User: What is the target, and where does the binder sit on it?

Advisor: It is a quercetin dioxygenase-like cupin family protein from Micrococcus. The site combines strands and loops of the cupin fold with an extended stretch near the C-terminus. The structures are models, and calculation alone decides whether an edit strengthens, weakens or maintains binding.

User: Here is the target: MSTDPHTSPGPARPRVLADVAEHTDALADAEPGAAWRLTEDPRDLDVNLVRLPAGGRNEPFDGPGLDILVHVVAGTGTLHTADDDVPVRAGQLLWLPKHSRRGFTAGAEGLAWLTVHRRKPGLSIGTRPPEA

And the starting 83-residue minibinder: GIETATYTATDKKGNKYTVILSFDKRTGRILVIAISEKGEKLYFSYDSPDYIEPLKKFKKLKKELKKKKDINEIIKKIIEILK

The two are predicted to dock like this:
Amino acid sequence: MSTDPHTSPGPARPRVLADVAEHTDALADAEPGAAWRLTEDPRDLDVNLVRLPAGGRNEPFDGPGLDILVHVVAGTGTLHTADDDVPVRAGQLLWLPKHSRRGFTAGAEGLAWLTVHRRKPGLSIGTRPPEA
Amino acid sequence: GIETATYTATDKKGNKYTVILSFDKRTGRILVIAISEKGEKLYFSYDSPDYIEPLKKFKKLKKELKKKKDINEIIKKIIEILK
């Protein structure tokens, strides 16, 4: 019931947030991109569940100024680095240091992974040029 | 490389603005700059570790900003798409 329109203290308790298996069904045909995101407010962490369908590809890019822990949750694929291509599969932990170049290619069953990093708002608005 | 698109806009008083949308393919960063006739600038910067999301947002911005002439509606749409 909507008798309390605003309550600040309520969200700070342990609870189940999601079952990642719900987002890896039919992975080979999945829409690429973020299937689930941590939306708690406030929070210290950003967490995203990302999918690529069969043969899907994230072109290599230079990563942001934060370290990213990755847990591969389903499927197989390839991590493309500046130096080499690294086969990856469900169960592995990957480390993406700040500013590192990386991309992904999914295998025939698709690829899904969870990213964890410190909170960084995606949109920044200001009157000065952003840092490069 | 960097892909850029430029748009013009007005406010209710008829003041003119230039809106520059850019996407840096190397980093996945989106930058939108709204510039008044007097040279005052407002910057909207977006990036994400998940390069797929910035590309989708950039394509959507290009489509939506082509349709709009009012600076306030443009700013509202930029925030809506990039947040």

How do they meet?

Advisor: The binder's fourth strand pairs with the target's Gly122 to Gly126, while the following loop and first helix face the region around target Pro32, Asn58 and Phe61. This design is the initial baseline.

User: The first design is p.Lys41Tyr/p.Tyr51Leu. Binder Lys41 grazes the target's Gly126 and Thr127, and binder Tyr51 rests against target Phe61. What happens?

Advisor: The pair is computed to be unfavorable, so the baseline stays. The model cannot place this binder reliably, which leaves no new contacts to interpret and no way to apportion blame.

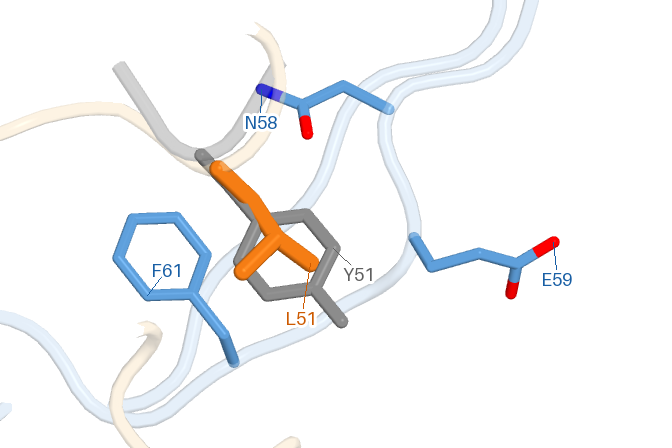
The binder's p.Tyr51Leu edit near target Asn58, Glu59 and Phe61, with the old side chain gray, the new one orange and target residues blue. Here and below, any dashes link polar atoms that lie close in one sampled model; only those that persist from model to model count as bonds in the text.

User: What about p.Phe44Trp/p.Tyr46His? In the pairing strand, Phe44 touches target Ile125, and Tyr46 touches target Gly122 and Leu123.

Advisor: This is computed to be unfavorable and is dropped. Trp44 reaches target Leu123 as well as Ile125, but His46 loses Leu123, and binder Ile79 loses Ile125. The bulky indole may crowd this hydrophobic patch, or the smaller, more polar histidine may cover it poorly.

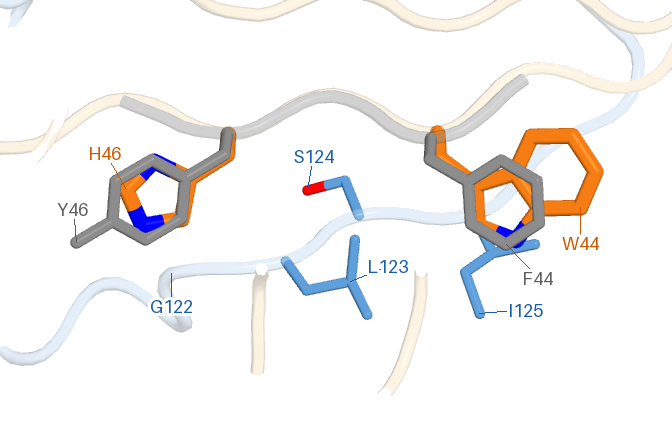
p.Phe44Trp/p.Tyr46His beside target Gly122 to Ile125.

User: Take p.Leu42Val/p.Tyr43Leu/p.Glu53Gln. Leu42 meets target Ile125, Tyr43 lies along target Gly126 to Pro130, and Glu53, in the first helix, forms a salt bridge with target Arg37.

Advisor: Together they are computed to be unfavorable, and none is kept. Val42 only brushes Ile125. Leu43 retains its backbone hydrogen bond to Gly126, but its packing shrinks to Arg128 and Pro129. Gln53 hydrogen-bonds to Arg37 without the charge pairing. Binder Phe44 gains target Leu123, apparently too little compensation.

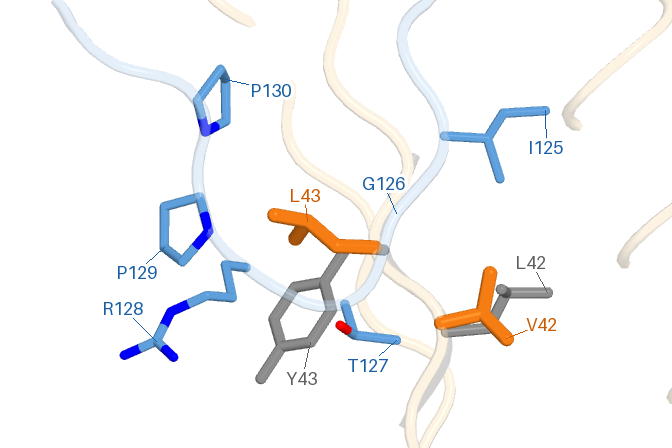
p.Leu42Val/p.Tyr43Leu along target Ile125 to Pro130.

User: And p.Gly28Ala? Gly28, in the third strand, has no lasting contact with the target.

Advisor: The edit is computed to be favorable and enters the baseline. Ala28 sits against target Phe61, so its methyl probably fills a small gap beside the ring. Binder Tyr51 also gains target Glu59, while binder Arg26 packs less against target Asp62.

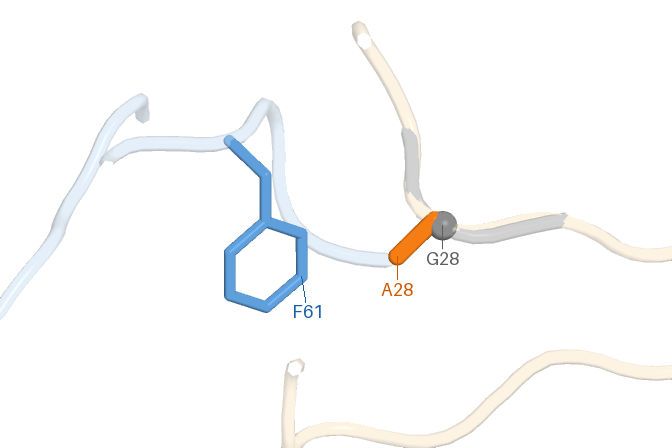
p.Gly28Ala next to target Phe61.

User: How does p.Leu42Val fare alone, given that Leu42 touches target Ile125?

Advisor: It is computed to be neutral, leaving the baseline as it is. Val42 only skims target Ile125 and Gly126, so the leucine's contact seems dispensable. That points to position 43 or 53 in the earlier triple edit.

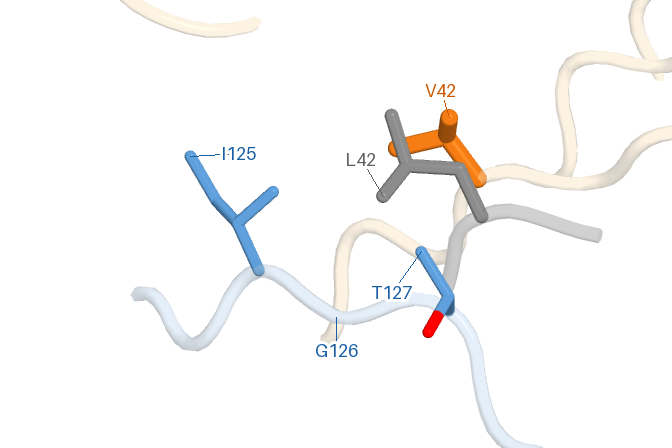
p.Leu42Val beside target Ile125, Gly126 and Thr127.

User: Consider p.Arg29Gln/p.Ser45Ala. Arg29 hydrogen-bonds to the backbone of target Glu131. Ser45 pairs with target Ser124 and touches Pro130.

Advisor: Neutral is the computed result, and neither edit is adopted. Gln29 lets go of the target, whereas Ala45 preserves both interactions, as backbone pairing needs no hydroxyl. Binder Tyr46 and Pro49 gain target Leu123 and Pro64, respectively. The arginine's bond is probably minor, or its loss is offset.

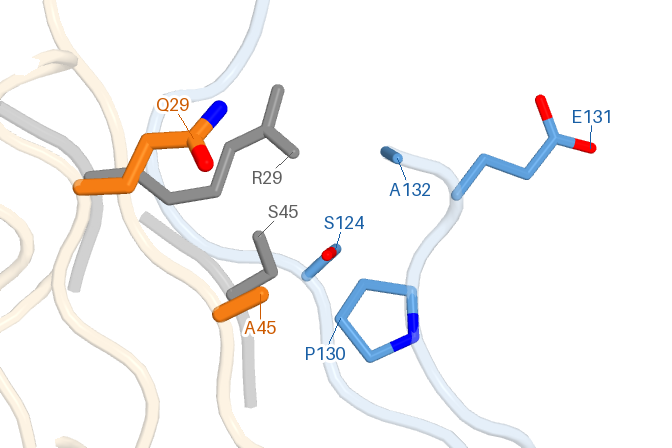
p.Arg29Gln/p.Ser45Ala with target Ser124, Pro130, Glu131 and Ala132.

User: What of p.Lys41Tyr/p.Phe44Leu? Lys41 lightly touches target Gly126 and Thr127, and Phe44 now covers target Leu123 and Ile125.

Advisor: The combination is computed to be unfavorable and is set aside. Leu44 keeps both partners, and Tyr41 just grazes Thr127. Elsewhere, binder Arg29 loses its bond to target Glu131, while binder Leu42 and Tyr43 lose packing with target Ile125 and Gly126. Tyr41 may disturb this end of the strand: both designs carrying it are unfavorable, though neither isolates it.

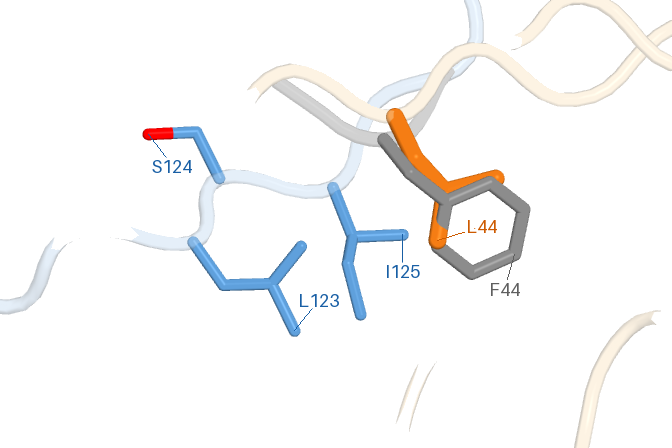
p.Phe44Leu against target Leu123, Ser124 and Ile125.

User: Now p.Thr27Val/p.Tyr51Gly/p.Leu55Pro. Thr27 brushes target Phe61 and Asp62, Tyr51 leans on target Glu59 and Phe61, and Leu55, in the first helix, makes no consistent target contact.

Advisor: This design is computed to be favorable and becomes the baseline. Val27 and Gly51 touch the target only faintly, and Pro55 stays clear. Binder Asp50 now hydrogen-bonds to target Asn58 through backbone, replacing its earlier bond, and binder Tyr46 and Pro49 gain target Leu123 and Pro64. Glycine's flexibility or proline's constraint may reseat the loop, but no edit can be credited individually.

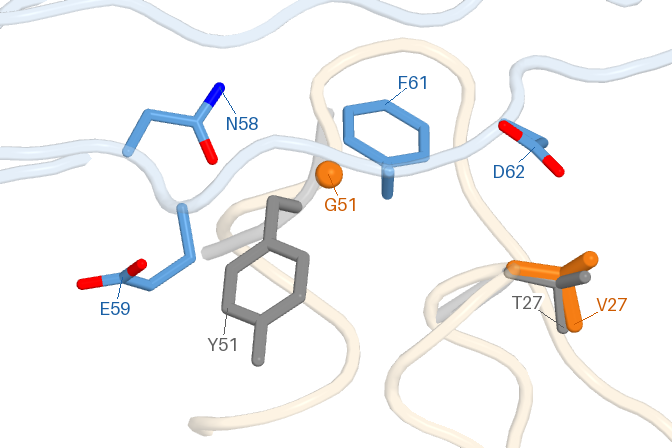
p.Thr27Val/p.Tyr51Gly near target Asn58, Glu59, Phe61 and Asp62.

User: What does p.Tyr43Ser do? Tyr43 pairs with target Gly126 and stretches along the chain to Pro130.

Advisor: It is computed to be strongly unfavorable and is discarded. No dependable bound arrangement emerges. Serine could still make the backbone bond, so the likely loss is the ring's broad surface against the target's Arg128, Pro129 and Pro130. The reduced coverage with leucine fits that reading.

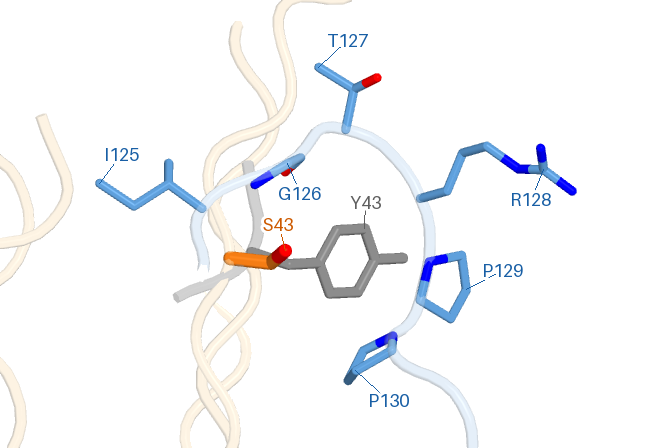
p.Tyr43Ser laid onto the baseline's pose, beside target Ile125 to Pro130.

User: And p.Ile52Lys? Ile52, in the first helix, nestles among target Pro32, Gly33, Leu52, Asn58 and Trp113.

Advisor: Lysine here is computed to be highly unfavorable, so isoleucine remains. The binder's placement becomes uncertain. This pocket is largely nonpolar, and a charged group would presumably shed water on entering without finding an opposite charge.

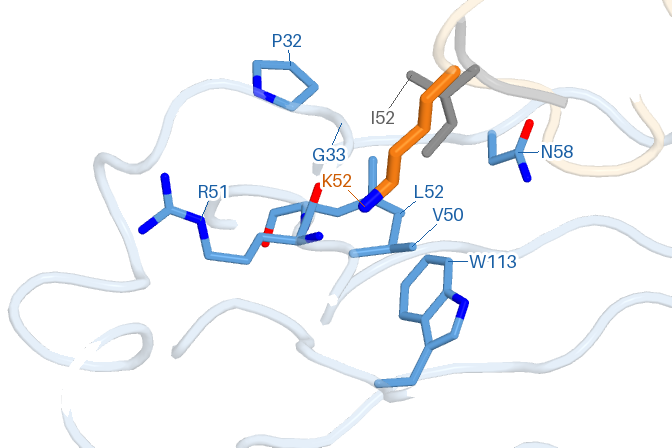
p.Ile52Lys laid onto the baseline's pose, among target Pro32, Gly33, Val50, Leu52, Asn58 and Trp113.

User: Next is p.Leu31Phe/p.Tyr43Asn/p.Ile52His. Leu31, in the third strand, touches target Pro130, Tyr43 lines target Gly126 to Pro130, and Ile52 fills that same pocket.

Advisor: The set is computed to be very unfavorable, and the baseline holds. Again the model finds no trustworthy docking. Polar replacements at 43 and 52 echo the two single edits and could suffice to explain it, so Phe31 cannot be judged.

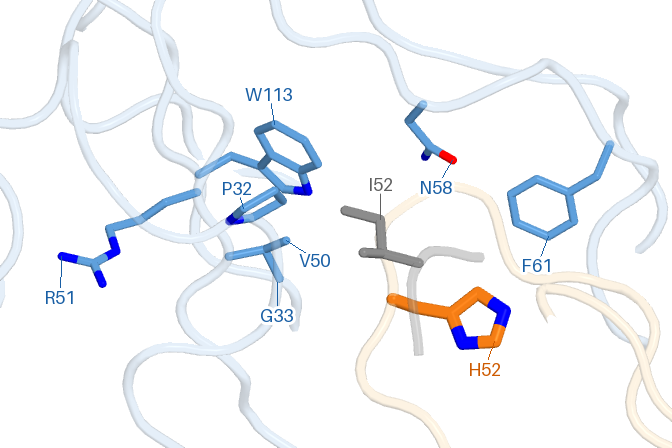
p.Ile52His laid onto the baseline's pose, near target Pro32, Gly33, Val50, Asn58, Phe61 and Trp113.

User: How about p.Ala28Val/p.Leu82Tyr? Ala28 touches target Phe61, and Leu82, in the second helix, touches target Leu123.

Advisor: These larger side chains are computed to be markedly unfavorable and are not retained. Each keeps its partner, but binder Tyr43 loses target Pro130 and binder Tyr46 loses target Leu123. Extra bulk at either position may nudge the pairing strand out of place.

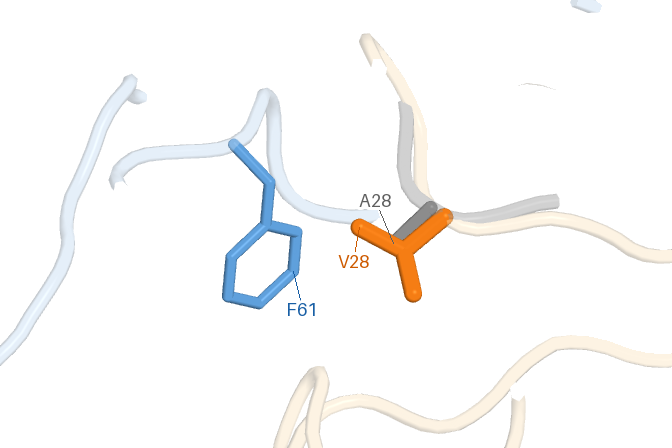
p.Ala28Val next to target Phe61.

User: Then p.Phe44Ile/p.Asp50Glu? Phe44 contacts target Ile125. Asp50, in the loop, touches target Val50 and has the backbone bond to Asn58.

Advisor: The pair is computed to be favorable, and both edits join the baseline. Ile44 holds Ile125. Glu50 keeps the old contacts and adds hydrogen bonds to target Asn48, Thr115 and His117. Binder Pro49 gains target Leu66 and a backbone bond to Arg102. Binder Ile52 trades target Trp113 for Val50, and binder Tyr43 packs less on target Gly126. Glutamate's longer reach plausibly helps, as might isoleucine's preference for strands, but their shares are unknown.

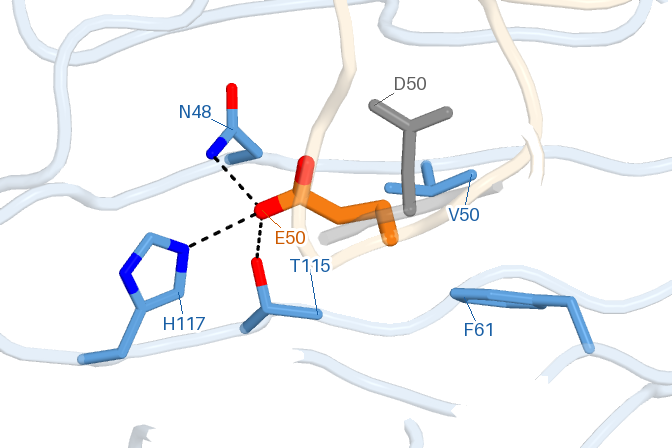
p.Asp50Glu with target Asn48, Val50, Phe61, Thr115 and His117.

User: What follows from p.Pro49Leu/p.Ile52Arg? Pro49 sits among target Pro64, Leu66, Ile68 and His117 and bonds to Arg102. Ile52 touches target Pro32, Gly33, Val50, Leu52 and Asn58.

Advisor: A large unfavorable shift is computed, so both are dropped. Leu49 retains only Pro64 and His117. Arg52 touches Pro32 and hydrogen-bonds to target Asn58 and the Arg57 backbone, but abandons Val50 and Leu52. Binder Glu50 loses target Asn48, and binder Tyr46 loses target Leu123, though binder Arg29 gains target Pro130. The new polar bonds seem a poor exchange for snug nonpolar packing.

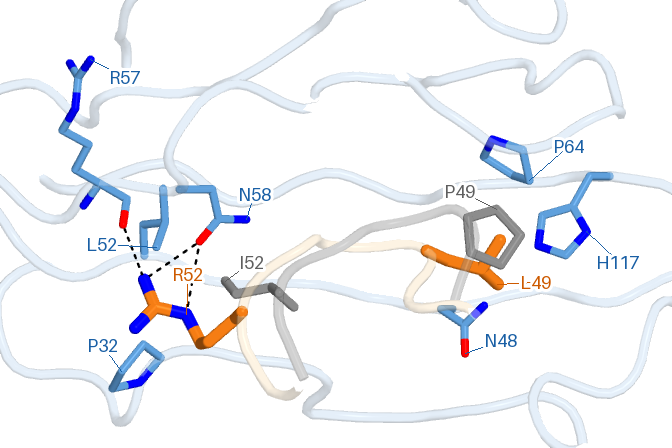
p.Pro49Leu/p.Ile52Arg near target Pro32, Leu52, Arg57, Asn58, Pro64 and His117.

User: What about p.Ser48Gln/p.Lys56Ile? Ser48, in the loop, skims target Phe61. Lys56, in the first helix, forms a salt bridge with target Glu31 and hydrogen-bonds to the Pro32 backbone.

Advisor: The computed effect is favorable, making this the new baseline. Gln48 still only skims Phe61, while Ile56 gives up both polar interactions and rests on Pro32. Covering the proline ring may be worth more than a salt bridge that competes with water, although Gln48 could contribute too.

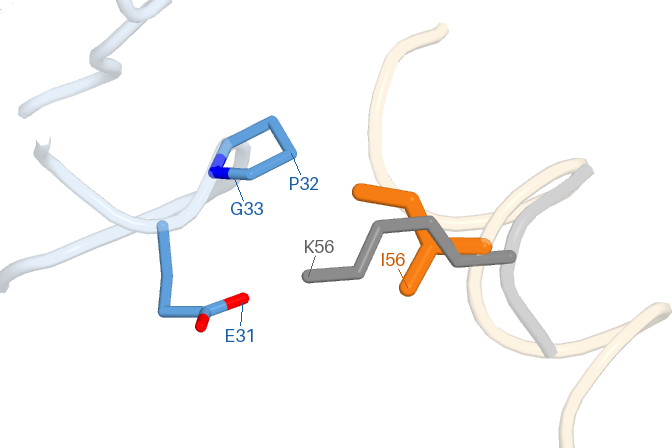
p.Lys56Ile beside target Glu31, Pro32 and Gly33.

User: And p.Arg29Lys? By now Arg29 is only in faint contact with target Glu131.

Advisor: The swap is computed to be neutral, so arginine stays. Lys29 hydrogen-bonds to the Glu131 backbone, and binder Ile52 exchanges target Gly33 for Trp113. As with glutamine, a bond so near the target's terminus appears to matter little.

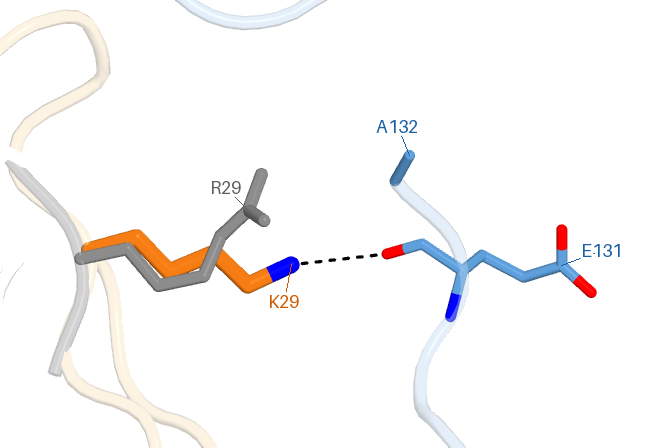
p.Arg29Lys near target Glu131 and Ala132.

User: Consider p.Leu31Asp/p.Ser45Ala/p.Tyr46Phe. Leu31 and Ser45 touch target Pro130, Ser45 pairs with target Ser124, and Tyr46 covers target Gly122 and Leu123.

Advisor: This design is computed to be strongly unfavorable and is not adopted. Ala45 and Phe46 preserve their contacts, but Asp31 hardly reaches Pro130, and binder Glu53 loses target Ala34. Since Ala45 appeared in a neutral design, the likeliest cause is a charge replacing leucine's nonpolar surface, though the missing tyrosine hydroxyl may also matter.

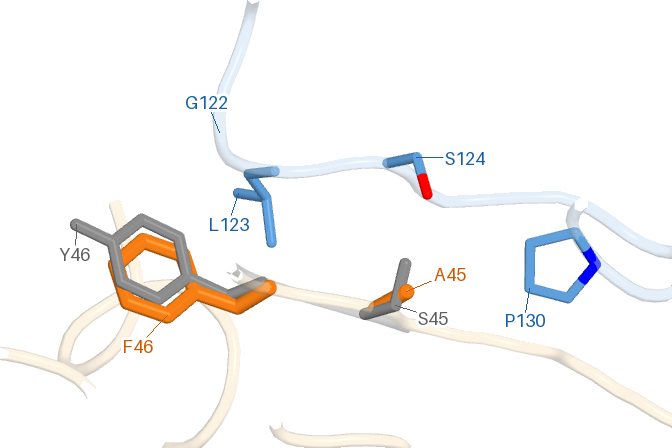
p.Ser45Ala/p.Tyr46Phe with target Gly122, Leu123, Ser124 and Pro130.

User: Which design is best overall?

Advisor: The one carrying p.Thr27Val/p.Gly28Ala/p.Phe44Ile/p.Ser48Gln/p.Asp50Glu/p.Tyr51Gly/p.Leu55Pro/p.Lys56Ile. It is computed to be far more favorable than the start, with a confidently modelled interface.

Its sequence is: GIETATYTATDKKGNKYTVILSFDKRVARILVIAISEKGEKLYISYDQPEGIEPPIKFKKLKKELKKKKDINEIIKKIIEILK

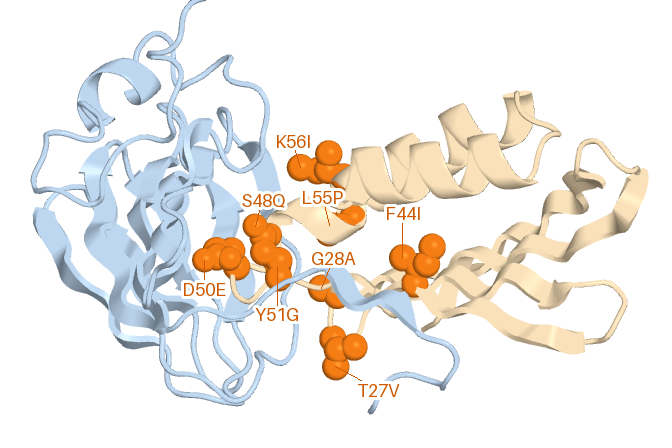
The whole final complex, with the target pale blue, the binder pale orange and the side chains that differ from the start as orange spheres.

User: So what does this target want from a binder?

Advisor: The predictions favor a strand whose positions 43, 45 and 47 pair with the backbone of target Gly126, Ser124 and Gly122, with nonpolar cover alongside. Binder Tyr43 and Leu31 cover the target's Pro130 region, while binder Ile44, Tyr46, Ile79 and Leu82 enclose target Leu123 and Ile125.

Against the cupin body, they favor hydrophobic isoleucine at binder position 52 and a small alanine at 28. With less certainty, they favor compact proline at 49, isoleucine at 56, and glutamate at 50, although its added hydrogen bonds do not persist in the final model. Binder Arg26, Asp47 and Glu53 supply salt bridges to target Asp62, Lys120 and Arg37. Positions 29, 42 and 45 tolerate the modest substitutions tried.

The clearest things to avoid are a small polar residue at binder position 43 and a positive charge at 52. Combined edits also argue against aspartate at 31, tyrosine at 41, and extra bulk at 28 or 82.